The target is PTS sugar transporter subunit IIA from an unclassified Paenibacillus.

Target sequence: MDSELVFLRQNFTTKEEVISFLGQKIYAEGLIRSTEGFIGLVLEREQAAPTAYGNLVAIPHPIIPQSNQTVWAVCTLQQPIDWGDKPVQFICLLSIERNGKEPPAKMYKHLMELVDNSDIIQQILKCETYEEFSRIIVKYKLY

Starting minibinder sequence: QRLSRDEMAYIAMRFAERIIERLERRGHLTEEEAERIRSYLTDNFDELLREFSGRSLQRLKDMIFFAILDLIREMREERRQ

A model of the two together, with the target as the first chain:
Amino acid sequence: MDSELVFLRQNFTTKEEVISFLGQKIYAEGLIRSTEGFIGLVLEREQAAPTAYGNLVAIPHPIIPQSNQTVWAVCTLQQPIDWGDKPVQFICLLSIERNGKEPPAKMYKHLMELVDNSDIIQQILKCETYEEFSRIIVKYKLY
Amino acid sequence: QRLSRDEMAYIAMRFAERIIERLERRGHLTEEEAERIRSYLTDNFDELLREFSGRSLQRLKDMIFFAILDLIREMREERRQ
Repeated sequence: MDSELVFLRQNFTTKEEVISFLGQKIYAEGLIRSTEGFIGLVLEREQAAPTAYGNLVAIPHPIIPQSNQTVWAVCTLQQPIDWGDKPVQFICLLSIERNGKEPPAKMYKHLMELVDNSDIIQQILKCETYEEFSRIIVKYKLY
Repeated sequence: QRLSRDEMAYIAMRFAERIIERLERRGHLTEEEAERIRSYLTDNFDELLREFSGRSLQRLKDMIFFAILDLIREMREERRQ
């Protein structure tokens, strides 16, 4: 997990703020060619159905793969926000490699196992540093 | 609330159609590719539903979405051959 893509205990108040912020960070890491293009694809997917999955987790992703590498960009919030149909506080924005060798569904399956474990989610929400977050990710093999 | 197999199929296939139509509109799918995806989902829905069993409707929608992405990747791999 890239420490430049992990942002803990932030104060965003809307879904669009979070997606825009994380999209800008993914762009800054050289993973996409257009911040606005990528954000547009993520918002298009959200319009089909919100990507909130319970236990305060959202996993937004583009409606079609657009990046040069599959990574997670992570944001936790100090307070839950509305994600269309459920509150969320842990956002894992998935950047999906265009023409990637691996099926996207495999990566998504690991995230879904995380979503089912509210105890792990609560531990993640308490993290104040990347080192704390990284220890949980490694301990539970969530990457 | 409890949903029947037919109700789940209806909801899942309507969601799949929303995704396919959006991808076509944006130029990410050809008409032929879109029809191949529709056929695959129709022919394999019971298999996909077995994997879903006992989970939320949002999870069923996401399984469908990522199945669509896998199919797009596979069709594009075929063309590179």

All structures and binding outcomes described here are computed predictions, not measurements.

Q: The first trial is R26K+R59K. The binder's Arg26, in helix 1, forms a salt bridge with target Glu44, while Arg59, in helix 3, pairs with target Asp116 and rests on Met112. How do lysines compare?

A: Predicted binding is essentially unchanged, so the starting design remains the running best. Both salt bridges survive, as does the Met112 contact, suggesting that either positive side chain can serve here.

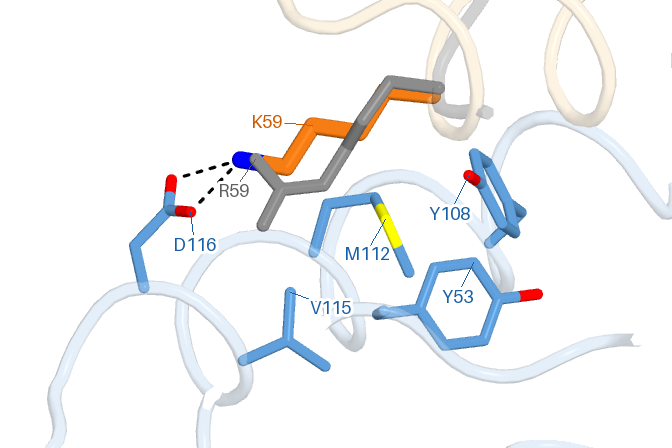
R59K is shown near target Met112 and Asp116, with the old side chain gray, the new one orange and target residues blue. Here and below, any dashes link polar atoms that lie close in one sampled model; the text counts only contacts that most of the models share.

Q: The binder's Asp70 and Arg73, both in helix 3, only graze the target around Pro103 and Pro104. What does D70S+R73L do?

A: The pair is predicted to be neutral and is not kept. Ser70 stays peripheral, while Leu73 settles against target Pro65, Asn99 and Pro104. Extra contact at this edge apparently adds little.

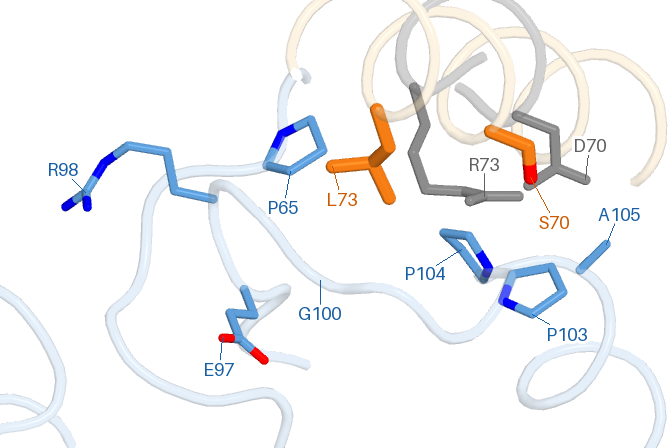
R73L and D70S are shown with target Pro65, Pro103, Pro104 and Ala105.

Q: The binder's Ile19, in helix 1, touches target Ile63, and Arg59 pairs with target Asp116. Binder Asp62, in helix 3, bridges to target Arg45 and hydrogen-bonds to Tyr53 and Tyr108. What follows from I19K+R59S+D62W?

A: This combination is predicted to weaken binding and is dropped. The binder docks differently, with Lys19 on target Tyr108, Trp62 among target Leu94, Ile96 and Met107, and Ser59 hardly engaged. Losing two salt bridges while adding bulk and charge probably disfavors the original fit.

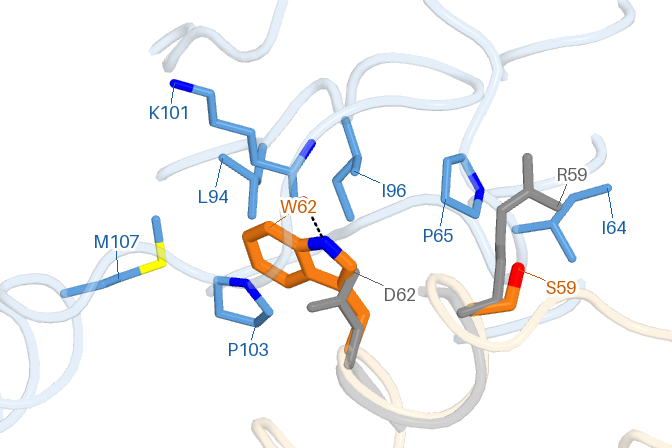
D62W and R59S are shown with target Ile64, Leu94, Ile96 and Met107, the old binder overlaid on the new pose.

Q: In binder helix 1, Arg22 and Arg26 both form salt bridges with target Glu44, and Arg22 also contacts target Gln47 and Ile63. How does R22Q+R26Y fare?

A: Predicted binding is reduced, and the running best stands. Gln22 hydrogen-bonds to the Glu44 backbone and Tyr26 leans on that residue, but neither offers a countercharge. The two lost salt bridges are the likely cost.

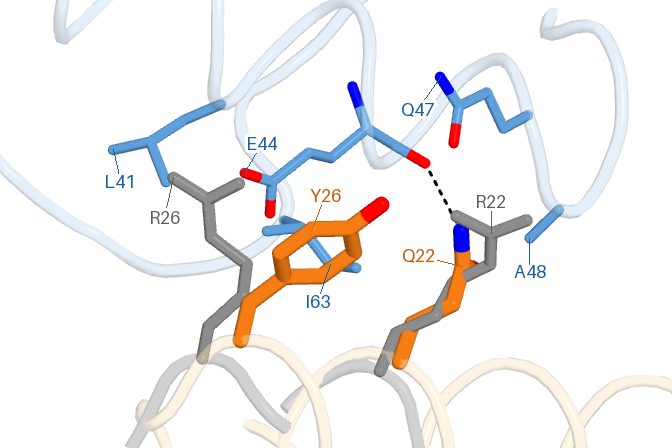
R22Q and R26Y are shown with target Glu44, Gln47, Ala48 and Ile63.

Q: Near the binder's C-terminus, Arg80 touches and hydrogen-bonds to target Asn99. What is the effect of R80T?

A: It is predicted to be neutral and is not adopted. Thr80 makes no lasting contact with the target, so the Asn99 bond seems dispensable.

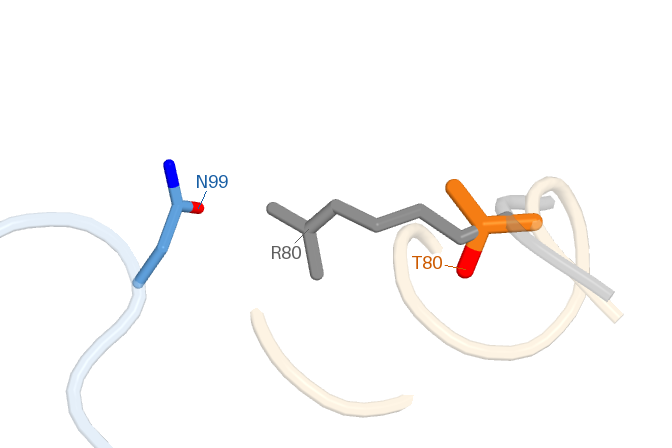
R80T is shown with target Asn99.

Q: What about R80N, which replaces the same binder arginine beside target Asn99 with an amide?

A: Again predicted binding is unchanged, and Arg80 stays. Asn80 also fails to engage the target, supporting the view that this helix end contributes little.

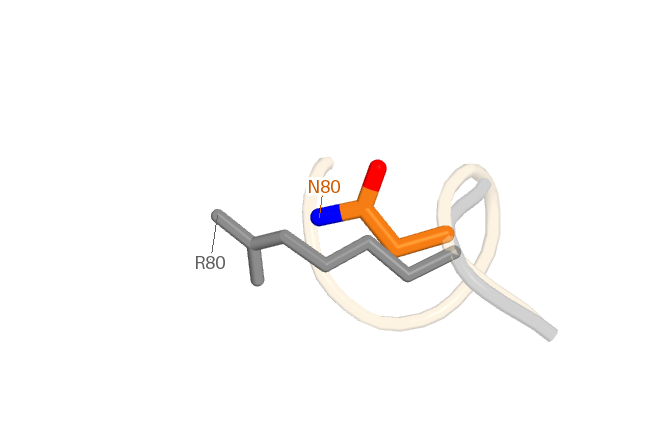
R80N is shown with the old binder overlaid on the new pose and no target residue near enough to draw.

Q: The binder's Arg73 skims the target loop from Gly100 to Pro104. What happens with R73Y?

A: The change is expected neither to help nor to hurt, and is set aside. Tyr73 hydrogen-bonds to the backbone of target Lys101 and lies along Glu102, Pro103 and Pro104. Binder Arg80 loses its bond to target Asn99, but the contacts do not clearly explain the lack of gain.

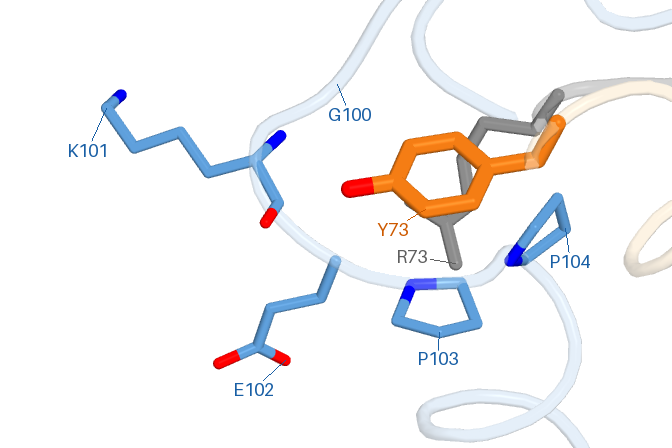
R73Y is shown with the target loop from Gly100 to Pro104.

Q: In binder helix 3, Phe65 sits against target Arg45, His61 and Ile63, Leu69 lies on target Pro65 and Pro104, and Arg73 is at the edge. What does F65G+L69K+R73M do?

A: It is predicted to be strongly deleterious and is discarded. No reliable bound arrangement emerges. Removing a central ring and putting a charge against two prolines are plausible causes, though the three changes cannot be separated.

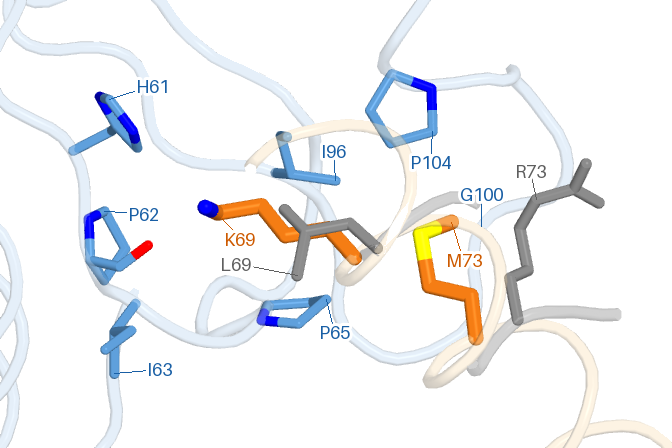
L69K and R73M are shown with target Pro65, Ile96, Gly100 and Pro104.

Q: Next to the binder's Phe65, which touches target Arg45, His61 and Ile63, Phe66 fills a patch formed by target His61, Leu94, Pro104, Ala105 and Tyr108. How does F65V+F66M compare?

A: Predicted binding is greatly reduced, so both phenylalanines stay. The binder again cannot be placed with confidence. Valine and methionine are hydrophobic too, which suggests that ring shape or size matters at one or both positions.

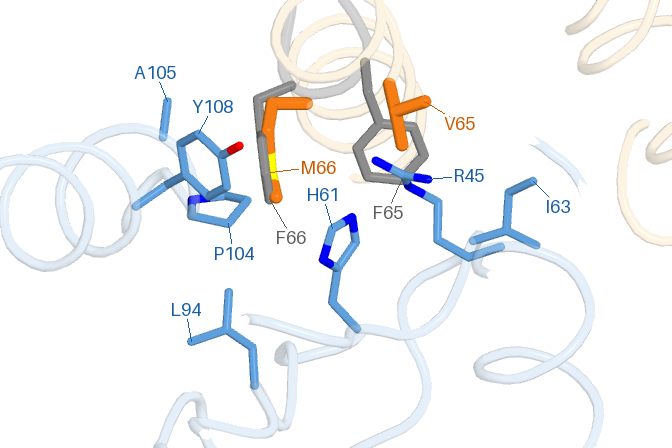
F66M and F65V are shown with target Arg45, His61, Ile63, Leu94 and Tyr108.

Q: In binder helix 1, Phe15 covers target Arg45, Ala48 and Ala49, Arg25 brushes target Glu44, and Arg26 pairs with it. What comes of F15Y+R25M+R26K?

A: The set is expected to hurt and is not kept. Tyr15 and Lys26 make only glancing contact, Met25 makes none that lasts, and binder Arg18 loses its bond to the target's Ala48 backbone. Since Lys26 was tolerated earlier, suspicion falls on the other two, perhaps on tyrosine's hydroxyl beside the alanines.

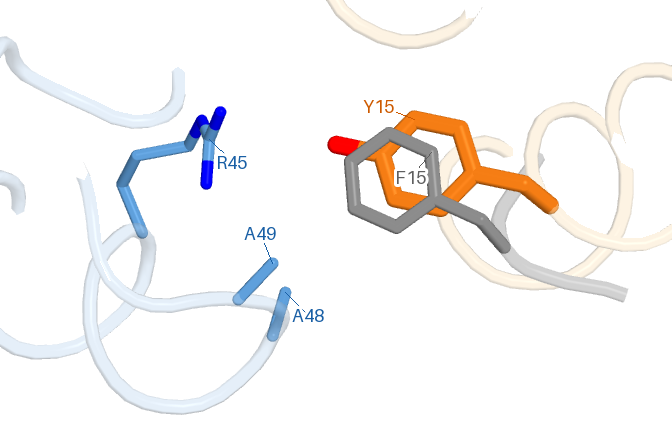
F15Y is shown with target Arg45, Ala48 and Ala49.

Q: In binder helix 3, Gln58 hydrogen-bonds to the backbone of target Pro50 and touches Tyr53, while Ile72 just reaches target Ile64. What does Q58N+I72R do?

A: The pair is predicted to strengthen binding and becomes the running best. Asn58 hydrogen-bonds to the backbones of target Pro50 and Ala52 and to Asp85, while Arg72 lies against Ile64. The shorter amide may fit these loops better, but either change could be responsible.

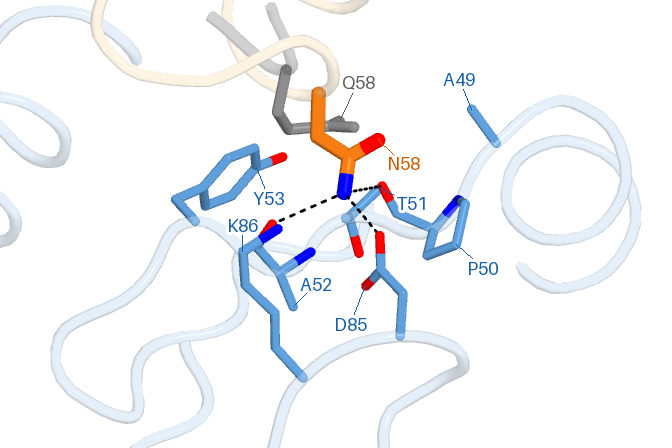
Q58N is shown with target Pro50, Ala52, Tyr53 and Asp85.

Q: In the running best, binder Arg73 hydrogen-bonds to the backbone of target Lys101 and touches Pro103. What is the effect of R73Q?

A: Predicted binding is improved, and Gln73 is carried forward. It bonds to the backbones of target Gly100 and Glu102 and touches Pro104, while binder Asp70 gains a bond to the target's Ala105 backbone. An amide both donates and accepts hydrogen bonds, which may suit this loop better than the leucine or tyrosine tried on the starting design.

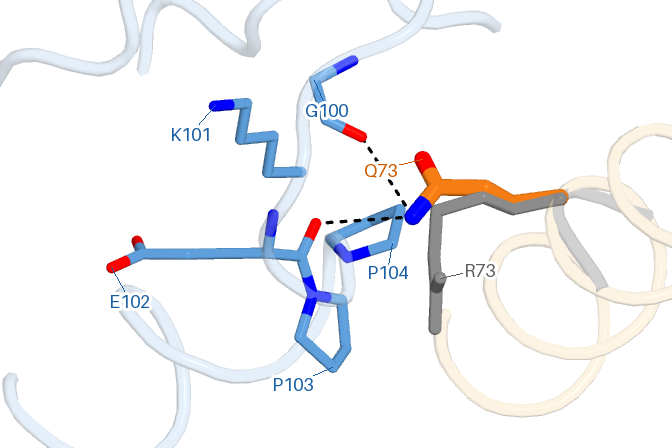
R73Q is shown with target Gly100, Lys101, Glu102, Pro103 and Pro104.

Q: The binder's Asn58 hydrogen-bonds to target Pro50, Ala52 and Asp85, Phe66 contacts target His61, Ile96, Pro104, Ala105 and Tyr108, and Asp70 bonds to the Ala105 backbone. How does N58D+F66L+D70S fare?

A: It is predicted to weaken binding sharply and is dropped. Asp58 gains a salt bridge to target Lys86 but loses its hydrogen bonds and sits near the like-charged Asp85. Leu66 no longer reaches His61 or Ile96, and Ser70 gives up the backbone bond. Ser70 was tolerated earlier, so repulsion and an underfilled patch are the likelier causes.

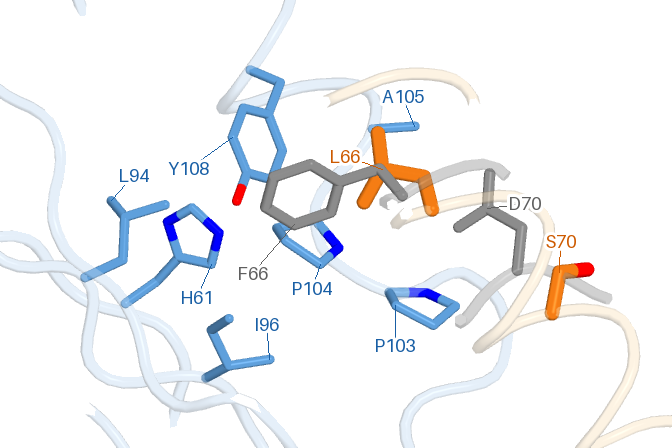
F66L and D70S are shown with target His61, Ile96, Pro104, Ala105 and Tyr108.

Q: The binder's His28, in the loop after helix 1, touches target Ile64, and Arg59 still contacts target Met112 and Asp116. What follows from H28R+R59E?

A: The pair is expected to hurt badly, and the running best stands. Arg28 keeps the Ile64 contact but approaches target Arg98, while Glu59 rests on target Tyr53 close to Asp116. Each change brings like charges together, which probably explains the loss.

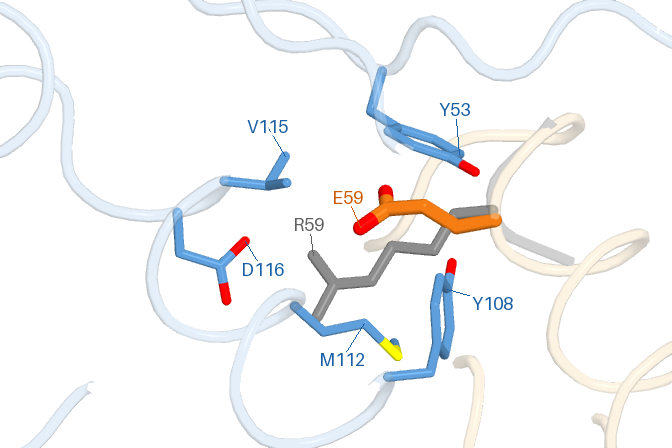
R59E is shown with target Tyr53, Met112 and Asp116.

Q: With binder Phe15 on target Arg45, Ala48 and Ala49, and binder Arg59 on target Met112 and Asp116, what does F15I+R59L do?

A: It is predicted to be deleterious and is not adopted. The binder shifts, and Ile15 loses touch with the target. Leu59 meets target Tyr53, Tyr108 and Met112 but cannot pair with Asp116. That added nonpolar contact apparently fails to make up for the missing ring and salt bridge.

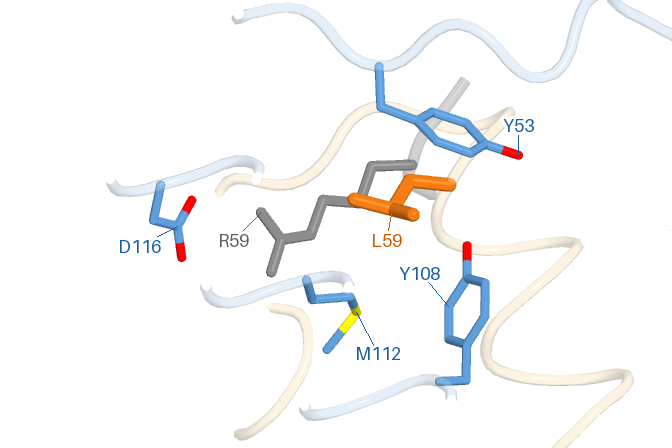
R59L is shown with target Tyr53, Tyr108, Met112 and Asp116.

Q: Binder Phe15 lies over target Arg45 and the two alanines, while binder Arg22 touches target Ile63 and bonds to the Glu44 backbone. How does F15D+R22K compare?

A: Predicted binding is much reduced, and neither change is kept. Lys22 forms a salt bridge with Glu44 and retains Ile63, but Asp15 finds no stable partner. As in both other trials replacing Phe15, binder Arg18 lets go of target Ala48, suggesting that the ring helps seat helix 1.

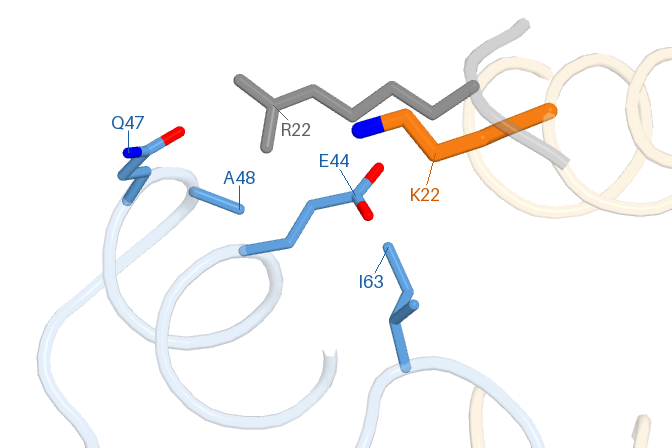
R22K is shown with target Glu44, Gln47, Ala48 and Ile63.

Q: The binder's His28 touches target Ile64, Asp62 bonds to target Arg45, Tyr53 and Tyr108, and Phe65 sits against target Arg45, His61 and Ile63. What comes of H28Y+D62G+F65H?

A: The set is predicted to be beneficial and becomes the running best. Tyr28 spans target Ile64 and Gln66. His65 keeps a ring in place and adds hydrogen bonds to Arg45, His61 and the Ile63 backbone. Gly62 gives up the aspartate's bonds, yet binder Arg59 gains hydrogen bonds with target Tyr53 and Tyr108. Glycine may let helix 3 settle closer, though no change is tested alone.

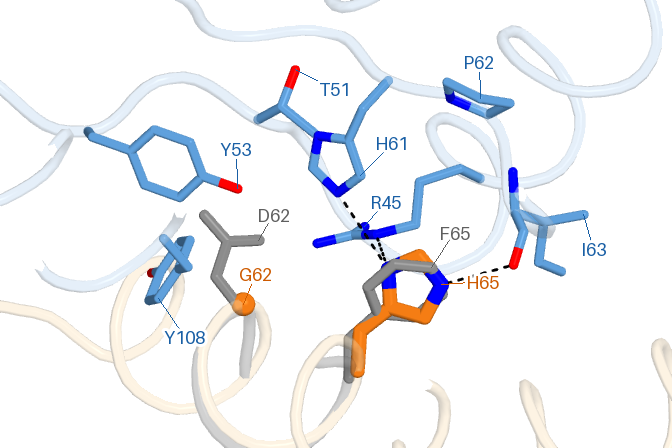
F65H and D62G are shown with target Arg45, Tyr53, His61, Ile63 and Tyr108.

The overall best design carries H28Y+Q58N+D62G+F65H+I72R+R73Q. Its predicted binding is greatly improved over the start, and its interface is modelled with confidence.

Final sequence: QRLSRDEMAYIAMRFAERIIERLERRGYLTEEEAERIRSYLTDNFDELLREFSGRSLNRLKGMIHFAILDLRQEMREERRQ

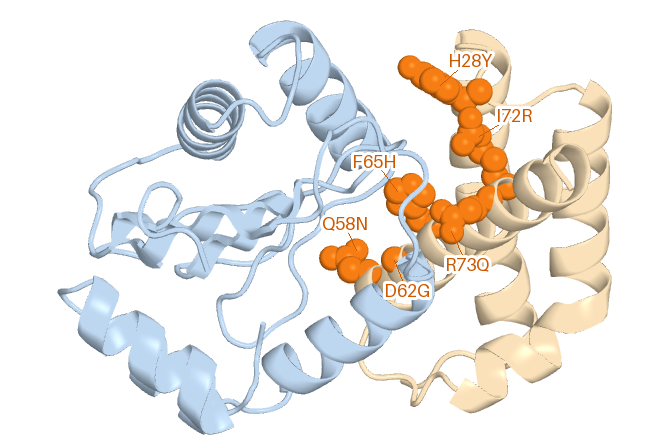
The final complex is shown with the target pale blue, the binder pale orange and side chains that differ from the start as orange spheres.

The predictions favor a binder that engages this target mainly through helices 1 and 3. Rings appear to carry the interface: Phe15 over target Ala48 and Ala49, Phe66 between target His61 and Tyr108, and a ring at 65, where the best design has a hydrogen-bonding histidine. Nonpolar binder residues at 19, 23 and 69, with Tyr28, cover the target stretch from Ile63 to Gln66.

Around that core, the predictions favor positive side chains at binder positions 22 and 26 for target Glu44, and at 59 for target Asp116. Neutral amides at 58 and 73 suit the target's loop backbones. Position 62 can do without its salt bridge, at least alongside His65 and Tyr28, and position 80 seems to matter little.

The features to avoid, all inferred from combined changes, are replacements for Phe15 or Phe66, small non-aromatic residues at 65, bulk at 62, lysine at 19 or 69, and like charges beside target Asp85, Arg98 or Asp116.